Interviewer: What surface does this minibinder cover?

Designer: A patch on 8-oxo-dGTP diphosphatase from an Omnitrophica bacterium, where a loop runs into a helix beside several strands. The binder has two helices joined by a loop. All structures and binding effects here are computed predictions, not experimental measurements.

Interviewer: The target sequence is: MKSATAGVIWDQDQVLIAKRRKDEYWEFPGGKIEPGESAQECLIREIREELSISIRIEEYLARIQGRFRGRDMDLHAFHAVWVAGDLDLSVHTEVRRIDPLELPQYRFIHEDREIVKIIKP

The starting binder is: MLIEALRKLKSAVQVFAVNAELFRNAVKNGQATDGQLKELKEDLETIEERIKKAKEEIERVKKQ

A model of the two together, with the target as the first chain:
Amino acid sequence: MKSATAGVIWDQDQVLIAKRRKDEYWEFPGGKIEPGESAQECLIREIREELSISIRIEEYLARIQGRFRGRDMDLHAFHAVWVAGDLDLSVHTEVRRIDPLELPQYRFIHEDREIVKIIKP
Amino acid sequence: MLIEALRKLKSAVQVFAVNAELFRNAVKNGQATDGQLKELKEDLETIEERIKKAKEEIERVKKQ
């Protein structure tokens, strides 16, 4: 089974969302867990690579399972807090800090819609 | 605050469970690292801390 992480990253009362370059859907940033790393190491690494910021992981949020092209997929979502750094995007076209009440206004990739349902007020 | 202590403990257990599964798979593939062992140990230490806090909160509620 492939495993990935996603970060619900908070800056005070606002959550970060990221716009994908390829298809312009929104996502919670993260990536595939590499061999030999923990889930937390993966998320911290991916966020530093993609957004150039440091985060502190606060809590496990959810495990979202599904099948994609005949493969089982595991997405592990975490709550995290933006600790340091200035945004410098390497793979996304845009990042926004939004009020969670605004989440329904955004078109998310399919798996991340489950995260939206969990965190939406 | 018993409910918050229980929630935090549950979260720590879930994190450990993910990392234990990842470690098991890494062992099968010959890719396990000392970093994974360090993280598993830290996860267990967090669980111990939160068990202690949850037990204290249960006793506090029982003594009211």
């Amino acid at each position: 089974m492939k495993s990935a992480t996603a970060g619900v990253i908070w800056d005070q009362d606002q959550v970060l969302i990221a716009k994908r370059r390829k298809d312009e859907y929104w996502e919670f940033p993260g990536g595939k867990i590499e061999p030999g790393e923990s889930a937390q190491e993966c998320l911290i690494r991916e966020i530093r690579e993609e957004l150039s910021i440091s985060i502190r992981i606060e809590e496990y949020l959810a495990r979202i399972q599904g099948r994609f092209r005949g493969r089982d997929m595991d997405l592990h979502a975490f709550h995290a807090v933006w600790v340091a750094g200035d945004l410098d995007l390497s793979v996304h076209t845009e990042v926004r800090r939004i009020d969670p009440l605004e989440l329904p206004q955004y078109r998310f990739i399919h798996e991340d819609r489950e995260i939206v349902k969990i965190i939406k007020p | 605050m018993l409910i918050e202590a229980l929630r935090k403990l549950k979260s720590a257990v879930q994190v450990f469970a993910v990392n234990a599964e990842l470690f098991r798979n890494a062992v099968k593939n010959g890719q396990a690292t000392d970093g994974q062992l360090k993280e598993l140990k830290e996860d267990l230490e967090t669980i111990e801390e939160r068990i202690k806090k949850a037990k204290e909160e249960i006793e506090r509620v029982k003594k009211q």

What does the binder mutation L22K do?

Designer: Computed binding goes down sharply. Leu22, in the first helix, rests against target Ile33, Ser38 and Ala39, and the lysine mutant has no reliably predicted placement. A charge is probably hard to accommodate in this partly nonpolar spot.

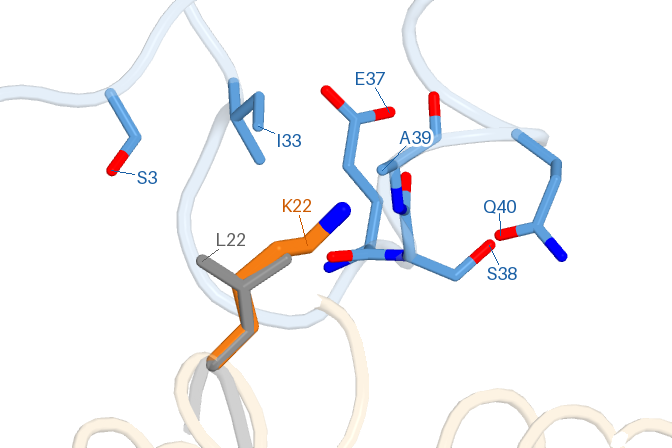
L22K laid onto the earlier pose near target Ile33, Ser38 and Ala39, with the old side chain gray, the new one orange and target residues blue. The close-ups each come from a single predicted structure, whose polar contacts are dashed; some don't hold up in repeat predictions, and the text doesn't count them.

Interviewer: And Q14M, in the same helix?

Designer: The score hardly moves. Both side chains lie against target Tyr60, so the greasier one offers no evident advantage. Gln14 stays.

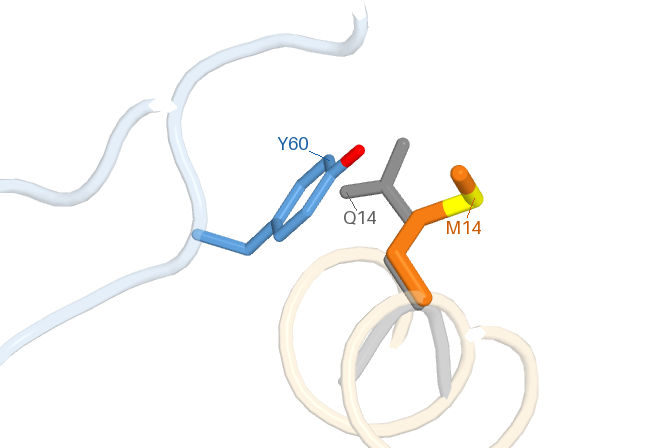
Q14M beside target Tyr60.

Interviewer: What about V15L next door?

Designer: This mutant is superior by the score and becomes the current lead. Valine contacts only target Tyr60, while leucine also reaches Gln40 and Phe78. Binder Glu39 settles against target Gln40 too. Leucine plausibly suits the aromatic surface, although the added reach may not be the whole explanation.

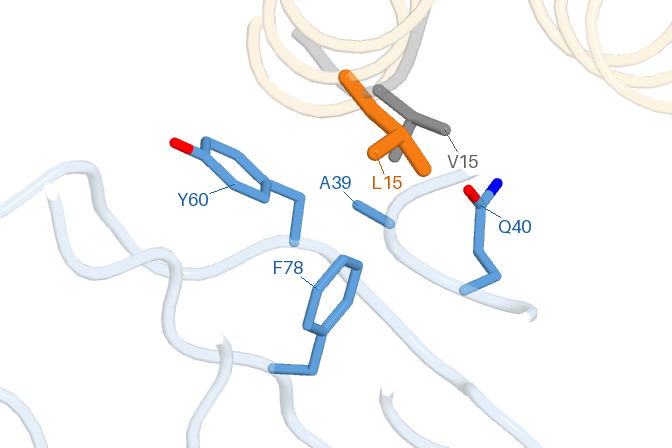
V15L among target Gln40, Tyr60 and Phe78.

Interviewer: How does A26S fare?

Designer: Computed binding is about level. Ala26, late in the first helix, has no stable target contact, and serine only grazes target Gly36. The alanine remains.

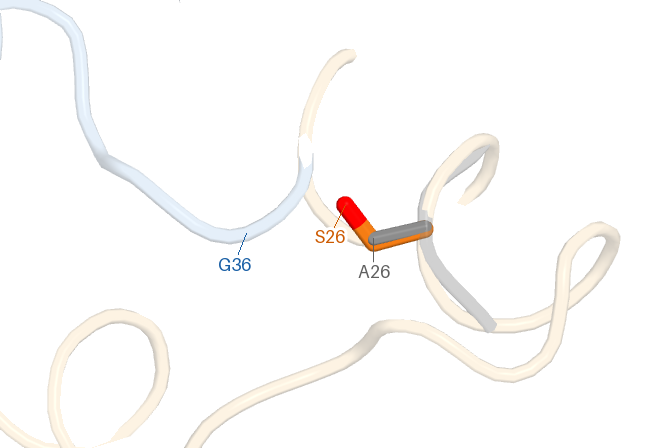
A26S near target Gly36.

Interviewer: What happens with S11P and Q31E together?

Designer: They roughly tie with the current lead, and neither is kept. In the first helix, proline retains serine's contact with target Glu59 but cannot donate its hydrogen bond to the Tyr60 backbone. In the loop, glutamate leans on target Pro35 as glutamine does. Binder Lys8 and Arg50 replace Arg7 as salt-bridge partners of target Glu59. Gains and losses may cancel, but the two mutations' effects cannot be separated.

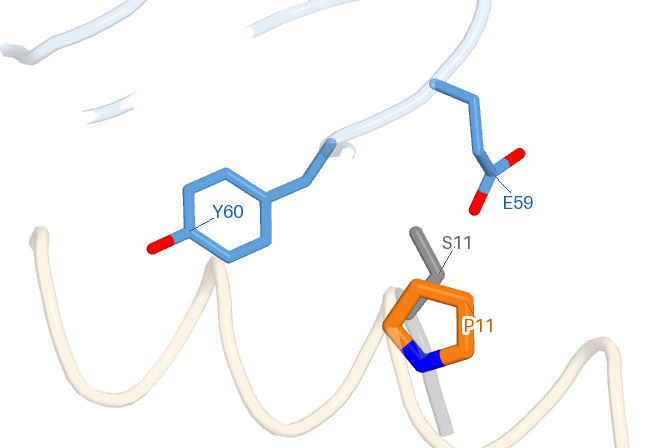
S11P beside target Glu59 and Tyr60.

Interviewer: And E39Q, in the second helix?

Designer: Computed binding goes up, making this the current lead. Glu39 sits against target Ser38 and Gln40, close to the negative charge of target Glu41. Glutamine keeps the packing but loses a hydrogen bond to Gln40. Relief from charge repulsion probably outweighs that loss.

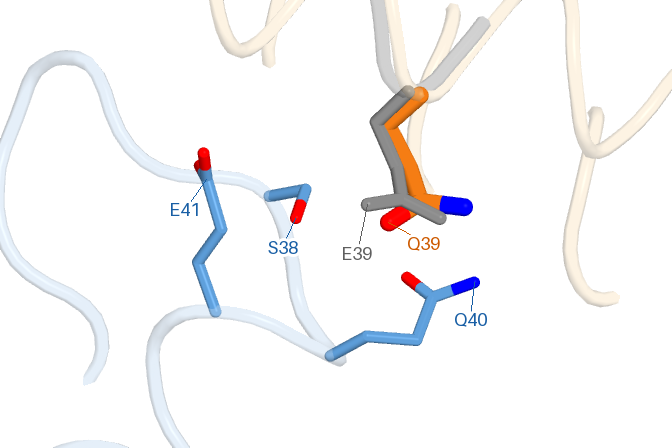
E39Q with target Ser38, Gln40 and Glu41.

Interviewer: What does L15N do to that design?

Designer: It is inferior by the score, so leucine stays. Asparagine still touches target Tyr60 and hydrogen-bonds to Gln40, but no longer reaches Phe78. Binder Asp43 also loses its hydrogen bond to target Gln40. A polar amide may be poorly repaid for giving up water beside aromatic rings.

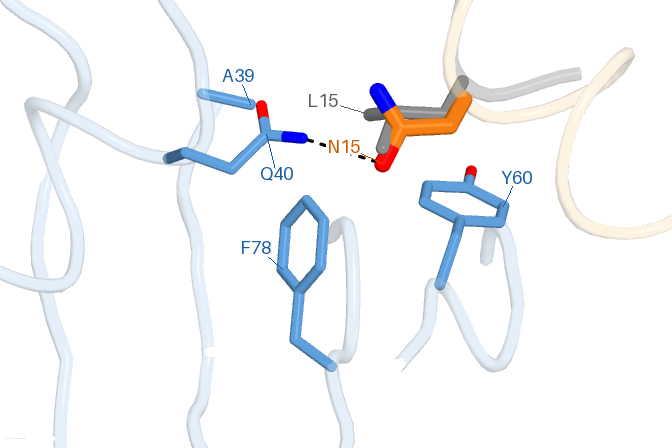
L15N among target Gln40, Tyr60 and Phe78.

Interviewer: How about A26S on this newer background?

Designer: Again there is no appreciable change. Serine just brushes target Gly36, where alanine makes no lasting contact, and it is not carried forward.

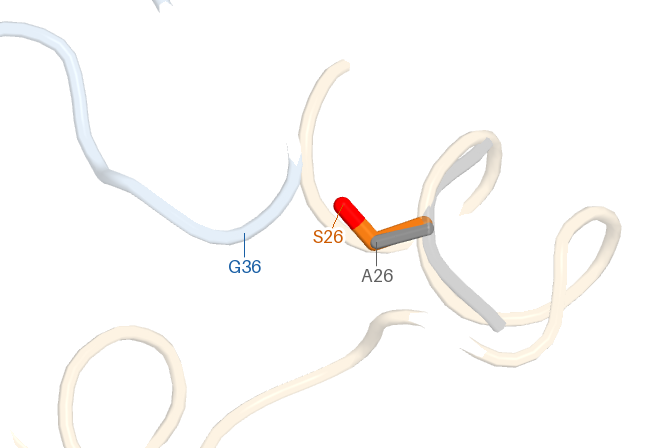
A26S and target Gly36.

Interviewer: And L22S?

Designer: Computed binding goes down. Leucine's packing against target Ile33, Ser38 and Ala39 gives way to faint contact with Ile33 and Glu37. Binder Ser11 also loses its hydrogen bond to the target backbone. Serine is presumably too small and polar to cover this patch, and Leu22 is retained.

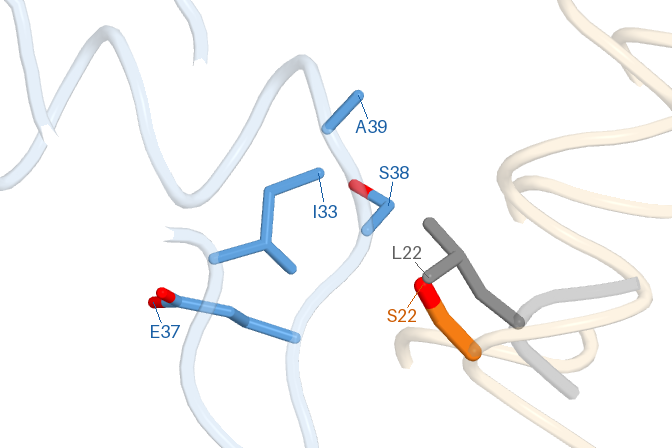
L22S near target Ile33, Glu37, Ser38 and Ala39.

Interviewer: What comes of L15A?

Designer: It scores about the same as the current lead, which keeps leucine. Alanine touches only target Tyr60, giving up Gln40 and Phe78, and binder Asp43 loses its hydrogen bond. The asparagine mutant also lacks that bond and the Phe78 contact, which points toward polarity as its problem. The contacts don't explain why alanine matches leucine when valine trails it in the earlier design.

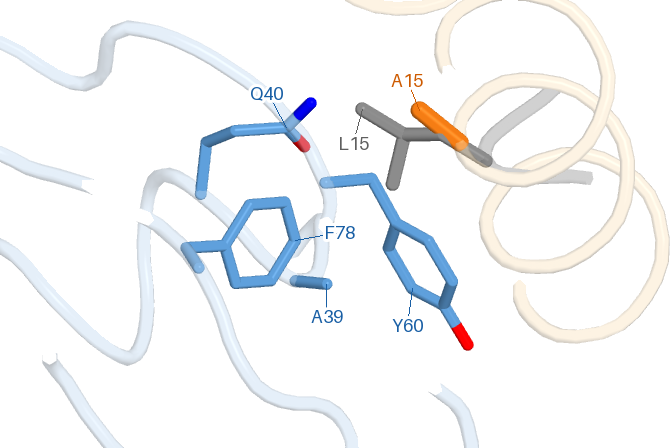
L15A among target Gln40, Tyr60 and Phe78.

Interviewer: What about T33I, in the binder's loop?

Designer: That mutant is far inferior by the score. Thr33 nestles against target Gly36 and hydrogen-bonds to its backbone. Isoleucine has no hydroxyl and holds no steady contact. A new hydrogen bond from binder Gln39 to target Ser38 doesn't compensate, suggesting that threonine anchors the loop.

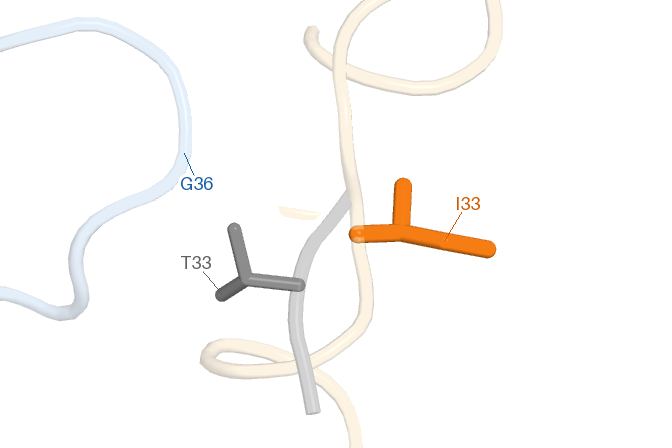
T33I near target Gly36.

Interviewer: And R7H combined with T33L?

Designer: Computed binding drops steeply, and both are discarded. Leucine loses threonine's hold on target Gly36. Histidine, in the first helix, loses arginine's salt bridge to target Glu59, though binder Arg50 forms one instead. The T33I result makes the loop mutation the likelier cause, but this pair doesn't isolate it.

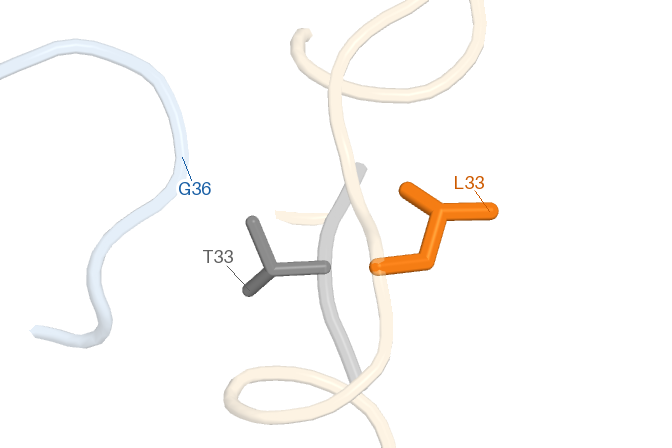
T33L near target Gly36.

Interviewer: How does L22K behave in the current lead?

Designer: It is far inferior by the score here too. Leucine's fit against target Ile33, Ser38 and Ala39 is replaced by an uncertain pose, so no lysine contacts can be trusted. Together with the serine result, this suggests a need for nonpolar bulk.

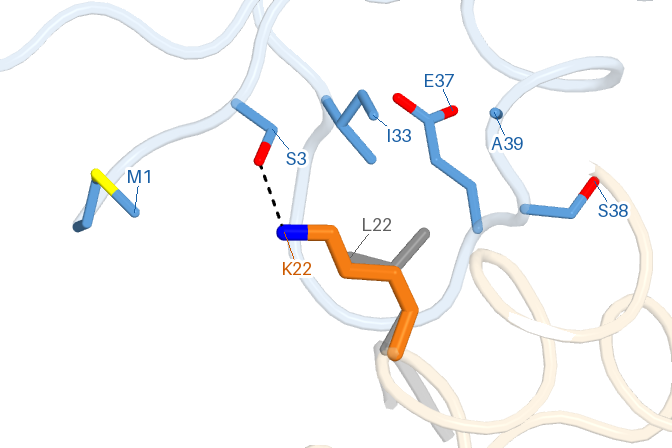
L22K near target Ile33, Ser38 and Ala39.

Interviewer: What does V18L do?

Designer: Computed binding goes up, and the mutation joins the current lead. In the first helix, valine contacts target His76, while leucine spans both His76 and Ala39. Binder Leu22 gives up its own Ala39 contact, so the longer side chain may simply fill that space better.

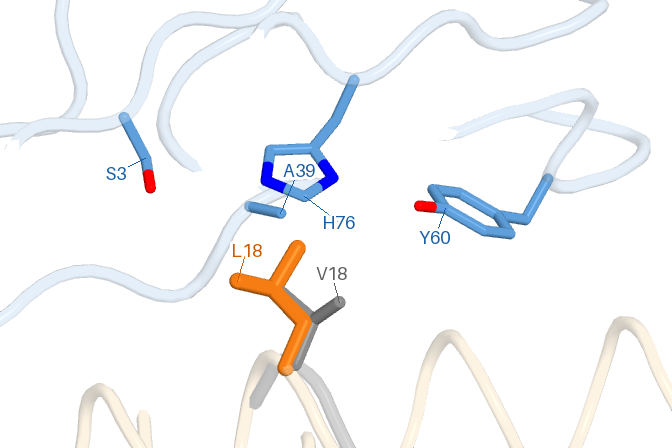
V18L with target Ala39, Tyr60 and His76.

Interviewer: And R7M with Q31V?

Designer: The pair is superior by the score, and both are carried forward. Methionine has no steady target contact, and the salt bridge to target Glu59 passes from binder Arg7 to Arg50. Valine, like glutamine, rests on target Pro35 and may better suit its nonpolar ring. Neither mutation can take the credit alone.

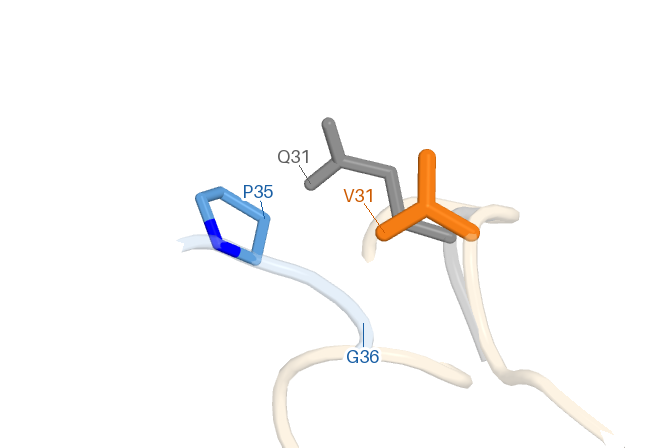
Q31V beside target Pro35 and Gly36.

Interviewer: What about Q36A?

Designer: Computed binding is essentially unchanged, so Gln36 stays. Early in the second helix, it lies against target Gly36 and Glu37, whereas alanine only skims those residues, Ser38 and Glu41. The glutamine's packing seems to contribute little.

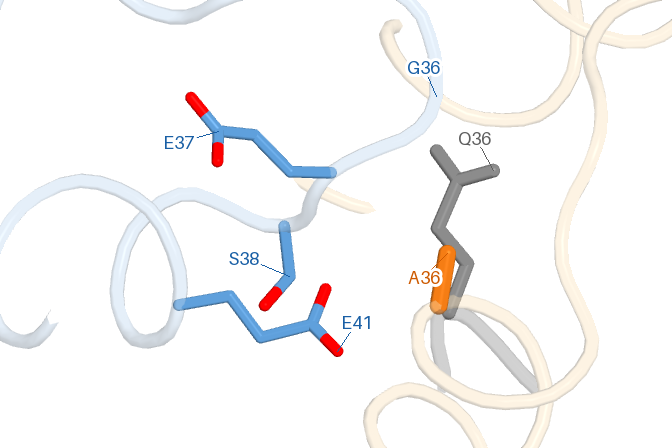
Q36A near target Gly36, Glu37, Ser38 and Glu41.

Interviewer: Which design comes out best overall?

Designer: The one carrying R7M, V15L, V18L, Q31V and E39Q. It is far superior to the start by the score, with a confidently predicted interface.

Its sequence is: MLIEALMKLKSAVQLFALNAELFRNAVKNGVATDGQLKQLKEDLETIEERIKKAKEEIERVKKQ

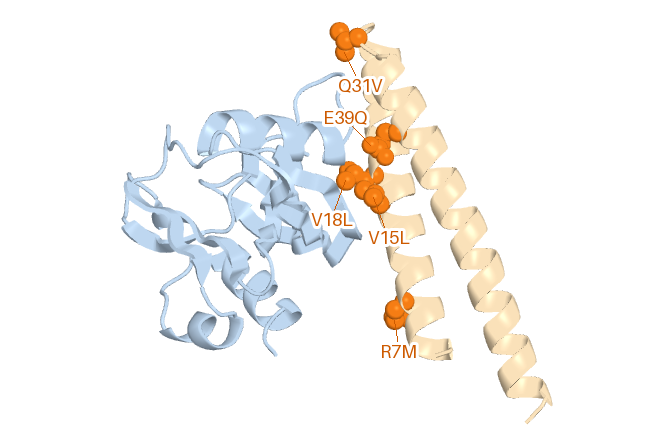
The final complex, with the target pale blue, the binder pale orange and side chains that differ from the start as orange spheres.

Interviewer: So what does this target want from a binder?

Designer: The predictions favor a nonpolar face on the first helix: Leu22 against target Ile33 and Ser38, Leu18 against target Ala39 and His76, and Leu15 against target Tyr60 and Phe78, though alanine is tolerated at 15. In the loop, they favor Thr33 bonding to the backbone of target Gly36. Val31 on target Pro35 is supported only in combination with Met7.

The best design also keeps a polar network. Binder Asn19 and Asp43 hydrogen-bond to target Gln40, Asn19 also bonds to the target's Ala39 backbone, and binder Arg50 pairs with target Glu59, although no mutant tests those three binder residues directly. Near target Glu41, neutral glutamine is preferred at binder position 39.

The predictions disfavor glutamate at 39, lysine or serine at 22, asparagine at 15, and a purely nonpolar replacement for Thr33.